The target was elongation factor P from Buchnera aphidicola, or possibly one domain of it.

Target sequence: MIINSINNLKSGLKVTFKGEPFLVLSNEFVKPGKGQAFSRVTLRNLLTNKLIDKTFRSTDLLEEANIIDVNLLYLYKDNRQYIFMNEKCFEYIAVDRKILGSNVKWLLEQTHYVVTLWNNNPISVCFNNFISLKVVSLNILVTGDRIHKSYQLATLSTGVIVKVPLFIKVNNVVKIDIRSGEYISRIQ

Starting minibinder sequence: GSKFFFLSNAEKKIMKSAIAEAEKKLSKKDYKKFLKDLVKAHLKSKNAEEFQKKADKLLEKYLKKQ

Structure prediction before any mutation:
Amino acid sequence: MIINSINNLKSGLKVTFKGEPFLVLSNEFVKPGKGQAFSRVTLRNLLTNKLIDKTFRSTDLLEEANIIDVNLLYLYKDNRQYIFMNEKCFEYIAVDRKILGSNVKWLLEQTHYVVTLWNNNPISVCFNNFISLKVVSLNILVTGDRIHKSYQLATLSTGVIVKVPLFIKVNNVVKIDIRSGEYISRIQ
Amino acid sequence: GSKFFFLSNAEKKIMKSAIAEAEKKLSKKDYKKFLKDLVKAHLKSKNAEEFQKKADKLLEKYLKKQ
Repeated sequence: MIINSINNLKSGLKVTFKGEPFLVLSNEFVKPGKGQAFSRVTLRNLLTNKLIDKTFRSTDLLEEANIIDVNLLYLYKDNRQYIFMNEKCFEYIAVDRKILGSNVKWLLEQTHYVVTLWNNNPISVCFNNFISLKVVSLNILVTGDRIHKSYQLATLSTGVIVKVPLFIKVNNVVKIDIRSGEYISRIQ
Repeated sequence: GSKFFFLSNAEKKIMKSAIAEAEKKLSKKDYKKFLKDLVKAHLKSKNAEEFQKKADKLLEKYLKKQ
């Protein structure tokens, strides 16, 4: 258990506040001419991503949060649980779908992901913003108004369906922004 | 919720031994499939002895395909 004085609250430090893990984003230390020194600290809740601002006195202490980032291999899905393995110590964890959210559709088996653990419990999984996937099929949209179509639907190697430009062909590799689910470019 | 799967020291040794042999002897493709099947075998096992038997059978199965 590591306890820090307010003077040591630097940007990037992870602390426990009110029983929850927070990331220190900034710390404005103030030495008034009269009275005790204090700090205005901006914190991000690592469970909710909500920001708070808090003033701490120089006599206040905060415990470091036990936060570890680990590189884990995604093995497979089992119902609502996603199984990741630590290849260094041969242990595995199940990450609940809630932690992954909408990103579950972008998970690739046999791919490494950075998982954030708080007291050995997963609280987030880091995804690259961009993923490159092969087009396995194209759905030609047959409608009564073909001249107004600016896109077609591509089924990607993961089974995800995305809108792509009409020039995209089967076996092309496309880059996708997973945050929006949108086509970015053709890689090949 | 999310959960950490506890492995006893005996189970960790079984995992380590099986994974090391599989990594050495299997193709990269089969090794990745083996890891998945090994974890499933552990989940289905009641104790380390049962897990050892399943891990041995699993590795034998994959080695015969090589």

All structures and binding changes described here came from a computer model, and none was observed in an experiment.

The first step made Ser2Lys/Lys36Trp in the binder, and predicted binding was greatly reduced. Ser2, in the opening loop, had hydrogen-bonded to the backbone of target Asp96 and rested against Pro122. Lys36, in the second helix, had packed on target Tyr76 and formed a salt bridge with Glu109. Tryptophan cannot supply that charge, and lysine is a poor substitute for a short hydroxyl side chain. The variant could not be placed reliably on the target, and neither mutation could be blamed individually. The starting design remained the current lead.

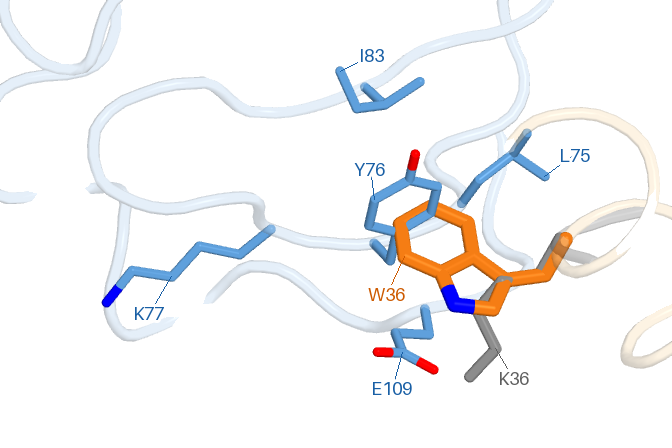
Lys36Trp near target Tyr76 and Glu109, with the variant laid onto the earlier pose, the old side chain gray, the new one orange and target residues blue. Throughout, dashed lines are the polar contacts of just the one model drawn; some don't hold up in repeat predictions, and the text doesn't count them.

Lys16Gln/Leu43Met came next and was favored by the calculation. In the binder's first helix, Gln16 lay against target Phe90 as lysine had, while in the second, Met43 took over leucine's contact with target Tyr92. Shedding a charge beside one aromatic ring may have helped, as may fitting a more flexible side chain against the other, but their effects were not separated. Both mutations were carried forward in the current lead.

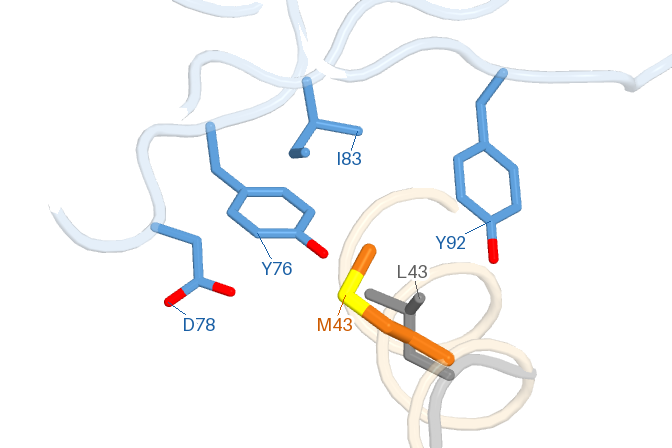
Leu43Met beside target Tyr76, Ile83 and Tyr92.

With Lys12Gln/Ile19Val, predicted binding was essentially unchanged. Both positions lay in the binder's first helix. Gln12 traded lysine's packing and salt bridge with target Glu91 for a hydrogen bond to the backbone of Cys89, and the smaller Val19 still reached target Phe90. Binder Leu7 and Met15 lost contact with target Tyr92. The new hydrogen bond may have offset these losses, but the current lead stayed as it was.

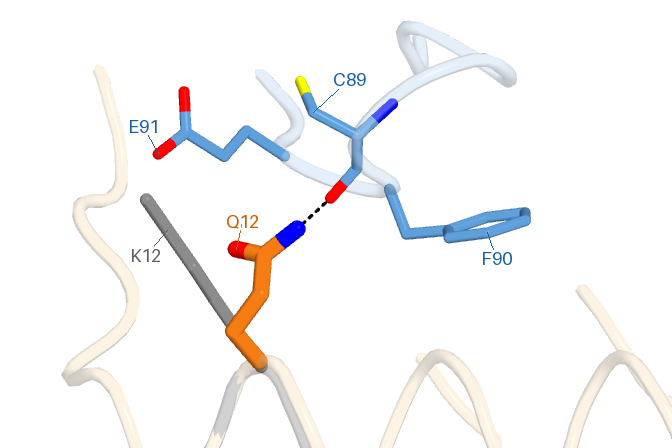
Lys12Gln beside target Cys89, Phe90 and Glu91.

Leu7Met, in the loop after the binder's strand, made no appreciable difference to predicted binding. Methionine packed against target Glu91 and Tyr92 just as leucine had, suggesting that either hydrophobic shape could fill this space. Leucine was retained.

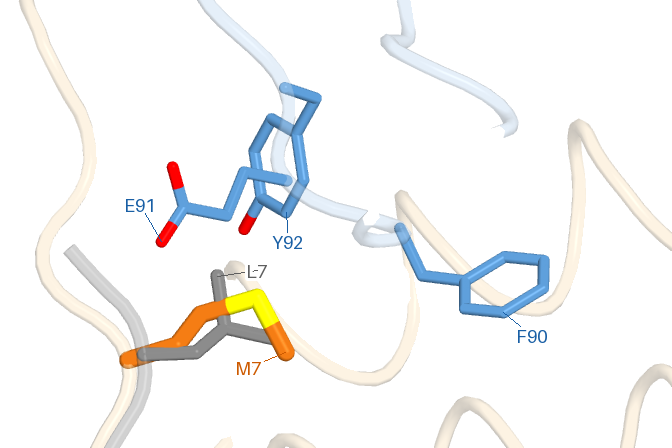
Leu7Met near target Glu91 and Tyr92.

The calculation was similarly indifferent to Phe6Tyr. This binder loop residue had only grazed target Glu91, and tyrosine made no lasting contact with the target. Its added hydroxyl apparently found no partner, and the mutation was set aside.

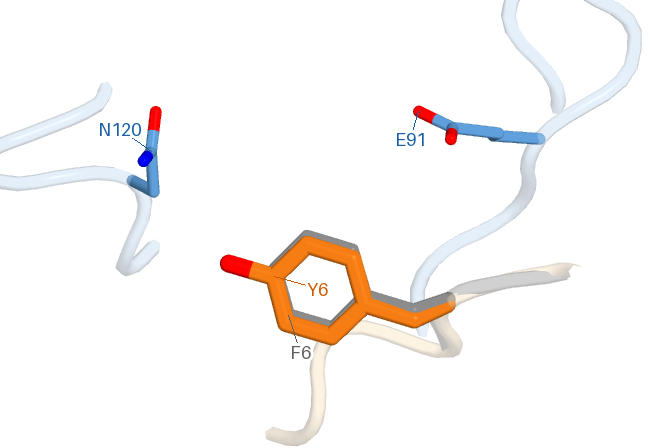
Phe6Tyr with target Glu91 and Asn120.

Met15Ile was expected to hurt binding and was not kept. From the binder's first helix, methionine had reached both Phe90 and Tyr92 of the target, whereas isoleucine touched only Phe90. Binder Leu7 also came away from target Tyr92, and binder Lys36 from target Leu75. A shorter side chain that branches close to the backbone probably fitted less well here, disturbing the packing around it.

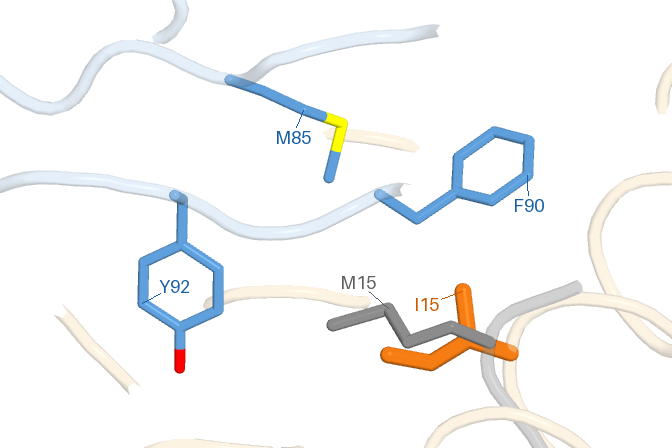
Met15Ile beside target Met85, Phe90 and Tyr92.

Predicted binding was also reduced by Phe5Lys, in the binder's strand. Phenylalanine had packed on target Tyr92, Ile93 and Ala94 while its backbone hydrogen-bonded to that of Tyr92. Lysine lost this pairing and scarcely brushed Tyr92. Binder Ser2 gained a hydrogen bond to the backbone of target Ala94, but Gly1 lost its bond to target Gln81, and Phe4 no longer lay on target Glu91. The ring seemed to help seat the whole strand, so it stayed.

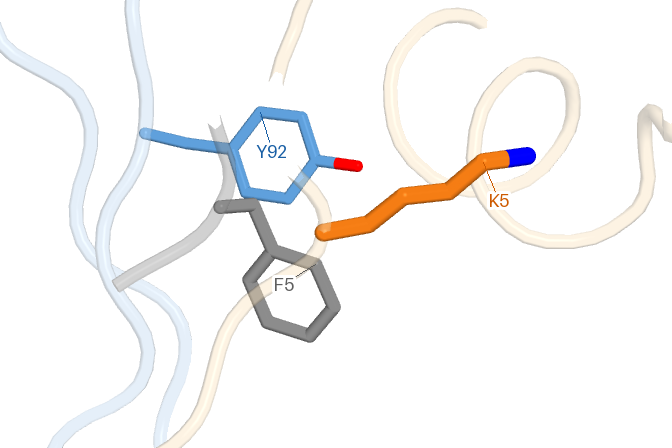
Phe5Lys near target Tyr92, with the old binder laid onto the new pose.

Ile19Leu left predicted binding about where it was. Leucine preserved the first helix's contact with target Phe90, consistent with some freedom in the choice of aliphatic side chain. Binder Met15 lost contact with target Tyr92 without an evident penalty, so that loss alone was unlikely to explain the earlier Met15Ile result. The current lead kept Ile19.

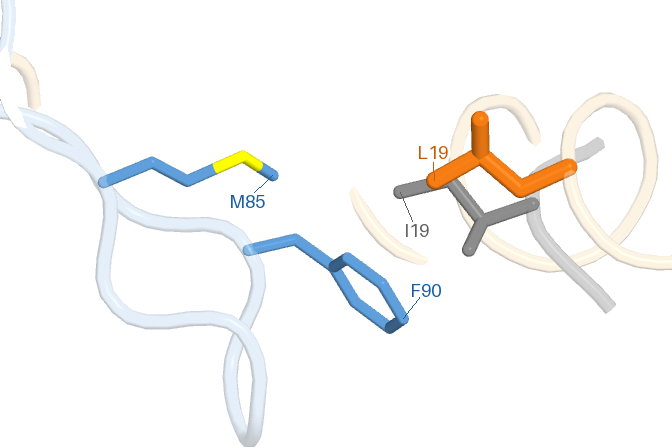
Ile19Leu beside target Met85 and Phe90.

The calculation disfavored Val39Met, in the binder's second helix. Valine had sat against target Leu75, Tyr76 and Tyr92, and methionine kept these partners while extending to Met85. However, binder Phe5 lost its packing on target Ile93, and binder Met15 its packing on target Tyr92. The longer side chain may have crowded a space that valine already filled, gaining contact at its neighbors' expense. Valine stayed.

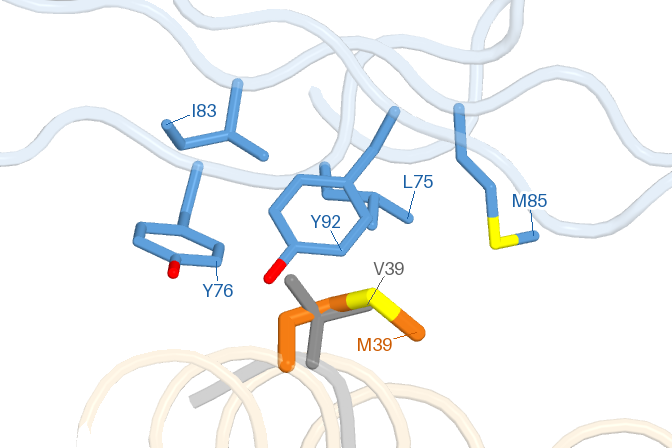
Val39Met among target Leu75, Tyr76, Met85 and Tyr92.

The next step, Lys32Leu/His42Ser, was neutral for predicted binding. Both positions belonged to the binder's second helix. Leu32 lay against target Gln110 as lysine had, and Ser42 preserved histidine's hydrogen bond and packing with target Tyr92, suggesting that a small hydroxyl could serve there. Binder Met15 gained contact with target Met85, while binder Leu7 left target Glu91. Opposing effects of the two mutations could not be excluded, and neither was adopted.

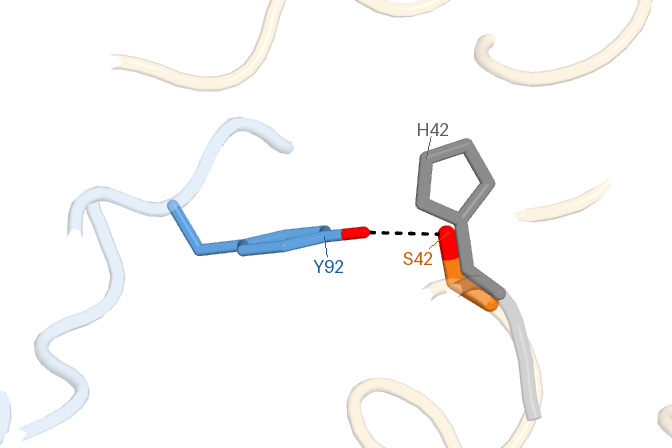
His42Ser next to target Tyr92.

Lys40Ala reduced predicted binding. Lysine had reached from the binder's second helix to pack on target Tyr76, which alanine could hardly touch. Lysine's long hydrocarbon stem can cover an aromatic ring while its charged tip remains in water, and losing that cover was the likely cost. The current lead retained Lys40.

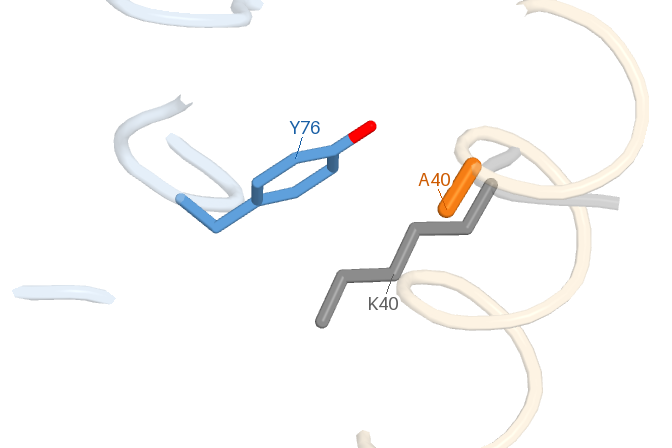
Lys40Ala next to target Tyr76.

Lys32Ala, earlier in the same helix, improved predicted binding. Both lysine and alanine packed against target Gln110, so the contacts did not explain the gain. Lysine had no salt bridge to lose here, and removing its charge or flexibility may have been useful, although the earlier double mutant containing Leu32 had shown no benefit. Ala32 joined Gln16 and Met43 in the current lead.

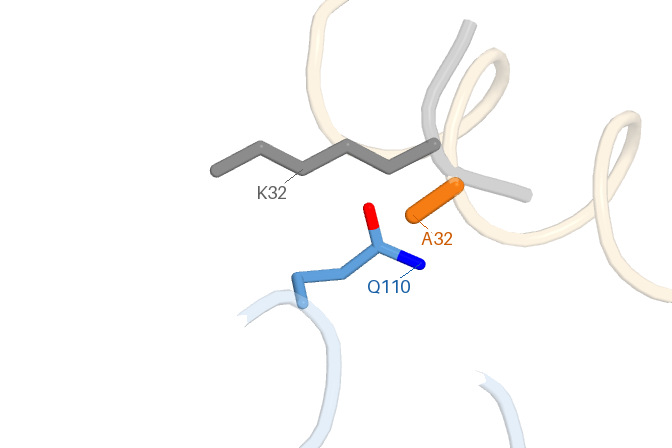
Lys32Ala next to target Gln110.

Changing that position again with Ala32Phe had little effect on predicted binding. The ring kept the contact with target Gln110 and spread onto Leu73, Leu75 and Glu109, but binder Leu35 lost its hold on target Leu75. Phenylalanine may therefore have replaced existing packing as much as it added any. Alanine stayed, though small size was evidently not a requirement.

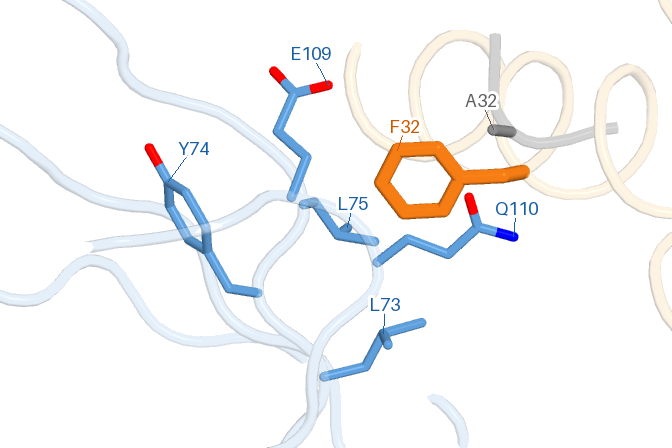
Ala32Phe among target Leu73, Leu75, Glu109 and Gln110.

Phe4Met, in the binder's strand, was neither favored nor disfavored by the calculation. Phenylalanine had packed on target Glu91 and Ile93, whereas methionine packed on Ile93 and Asn120. Hydrophobic contact with Ile93 was common to both and may have mattered more than the ring itself. The current lead was unaltered.

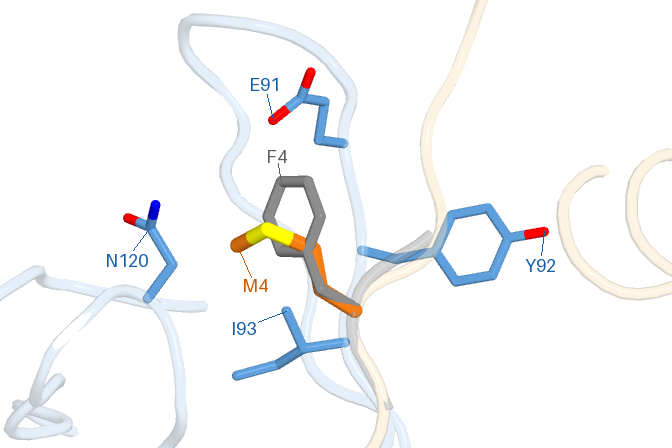
Phe4Met near target Glu91, Ile93 and Asn120.

Predicted binding held steady with Phe6Arg. In the current lead, this loop phenylalanine had no persistent target contact, and arginine only skimmed target Glu91 and Asn120. No salt bridge formed, illustrating that a nearby opposite charge does not guarantee one. Arginine was not kept.

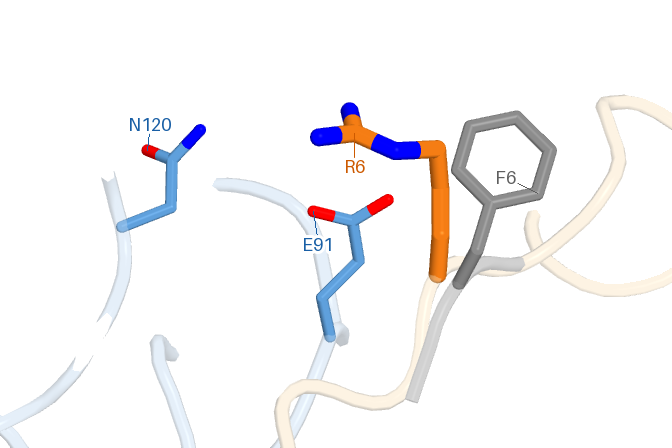
Phe6Arg near target Glu91 and Asn120.

Phe5Tyr likewise left predicted binding much the same. Tyrosine maintained the binder strand's backbone hydrogen bond and packing with target Tyr92, although it gave up the packing on Ile93 and Ala94. Set beside the lysine variant, this suggested that an aromatic ring and intact strand pairing at Tyr92 were the important features. Phenylalanine remained in place.

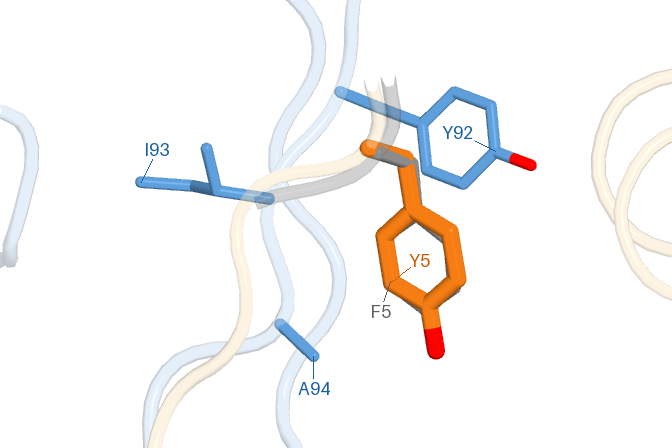
Phe5Tyr beside target Tyr92, Ile93 and Ala94.

Combining Phe4Leu/Ala32Phe was expected neither to help nor to hurt binding. In the binder's strand, Leu4 held on to target Ile93 but lost Glu91, supporting the idea that several hydrophobic residues could serve there. Phe32 again covered target Leu73, Leu75, Glu109 and Gln110, while binder Leu35 came off Leu75. Neither mutation was carried forward.

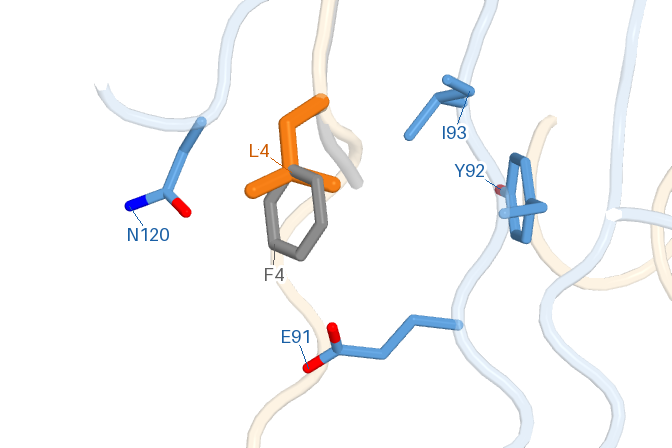
Phe4Leu near target Glu91, Ile93 and Asn120.

Lys3Arg/Ala32Phe also produced no clear change in predicted binding. Arg3 kept the binder strand's hydrogen bond with target Ala94, a link between backbones that either side chain could support. Phe32 repeated its broader packing around target Leu75, again with the loss of binder Leu35's contact there. The current lead stood.

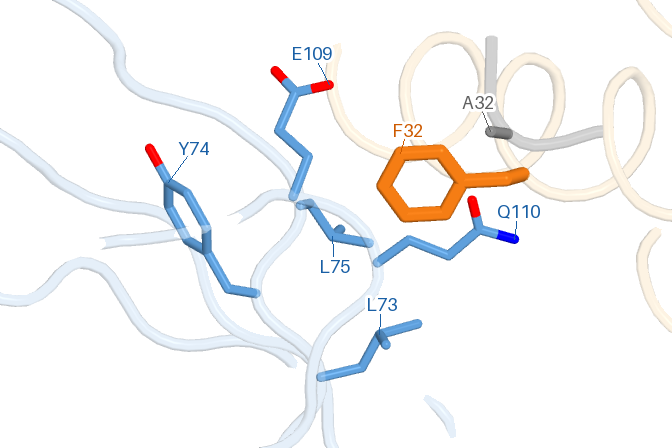
Ala32Phe among target Leu73, Leu75, Glu109 and Gln110.

The best design overall carried Lys16Gln/Lys32Ala/Leu43Met, and its predicted binding was improved over the start. In its confidently modelled interface, binder Met43 reached target Ile83 as well as Tyr92, and binder Ile19 reached target Met85 as well as Phe90.

Final minibinder sequence: GSKFFFLSNAEKKIMQSAIAEAEKKLSKKDYAKFLKDLVKAHMKSKNAEEFQKKADKLLEKYLKKQ

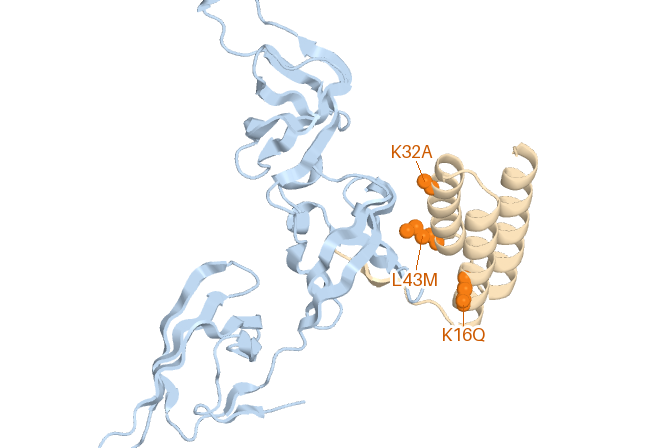
The final complex, with the target pale blue, the binder pale orange and the side chains changed by Lys16Gln/Lys32Ala/Leu43Met as orange spheres.

Overall, the predictions favored a binder that paired its strand with the target backbone at Tyr92 and Ala94, while its helices covered target Leu75, Tyr76, Phe90 and Tyr92. On the binder, this called for an aromatic ring at position 5, flexible methionine at 15, compact valine at 39 and a side chain long enough to reach target Tyr76 at 40. Gln16 and Met43 were favored as a pair. Alanine was preferred to lysine at 32, where phenylalanine did about as well as alanine. Binder positions 4, 7 and 19 accepted other hydrophobic residues, and position 6 appeared to contribute little.

The predictions argued against lysine at binder position 5, isoleucine at 15, methionine at 39 and alanine at 40. They also supported keeping Ser2, with its hydrogen bond to target Asp96, and Lys36, with its salt bridge to target Glu109, although these were only replaced together. Extra reach brought no predicted benefit where neighboring binder residues lost their own packing in exchange.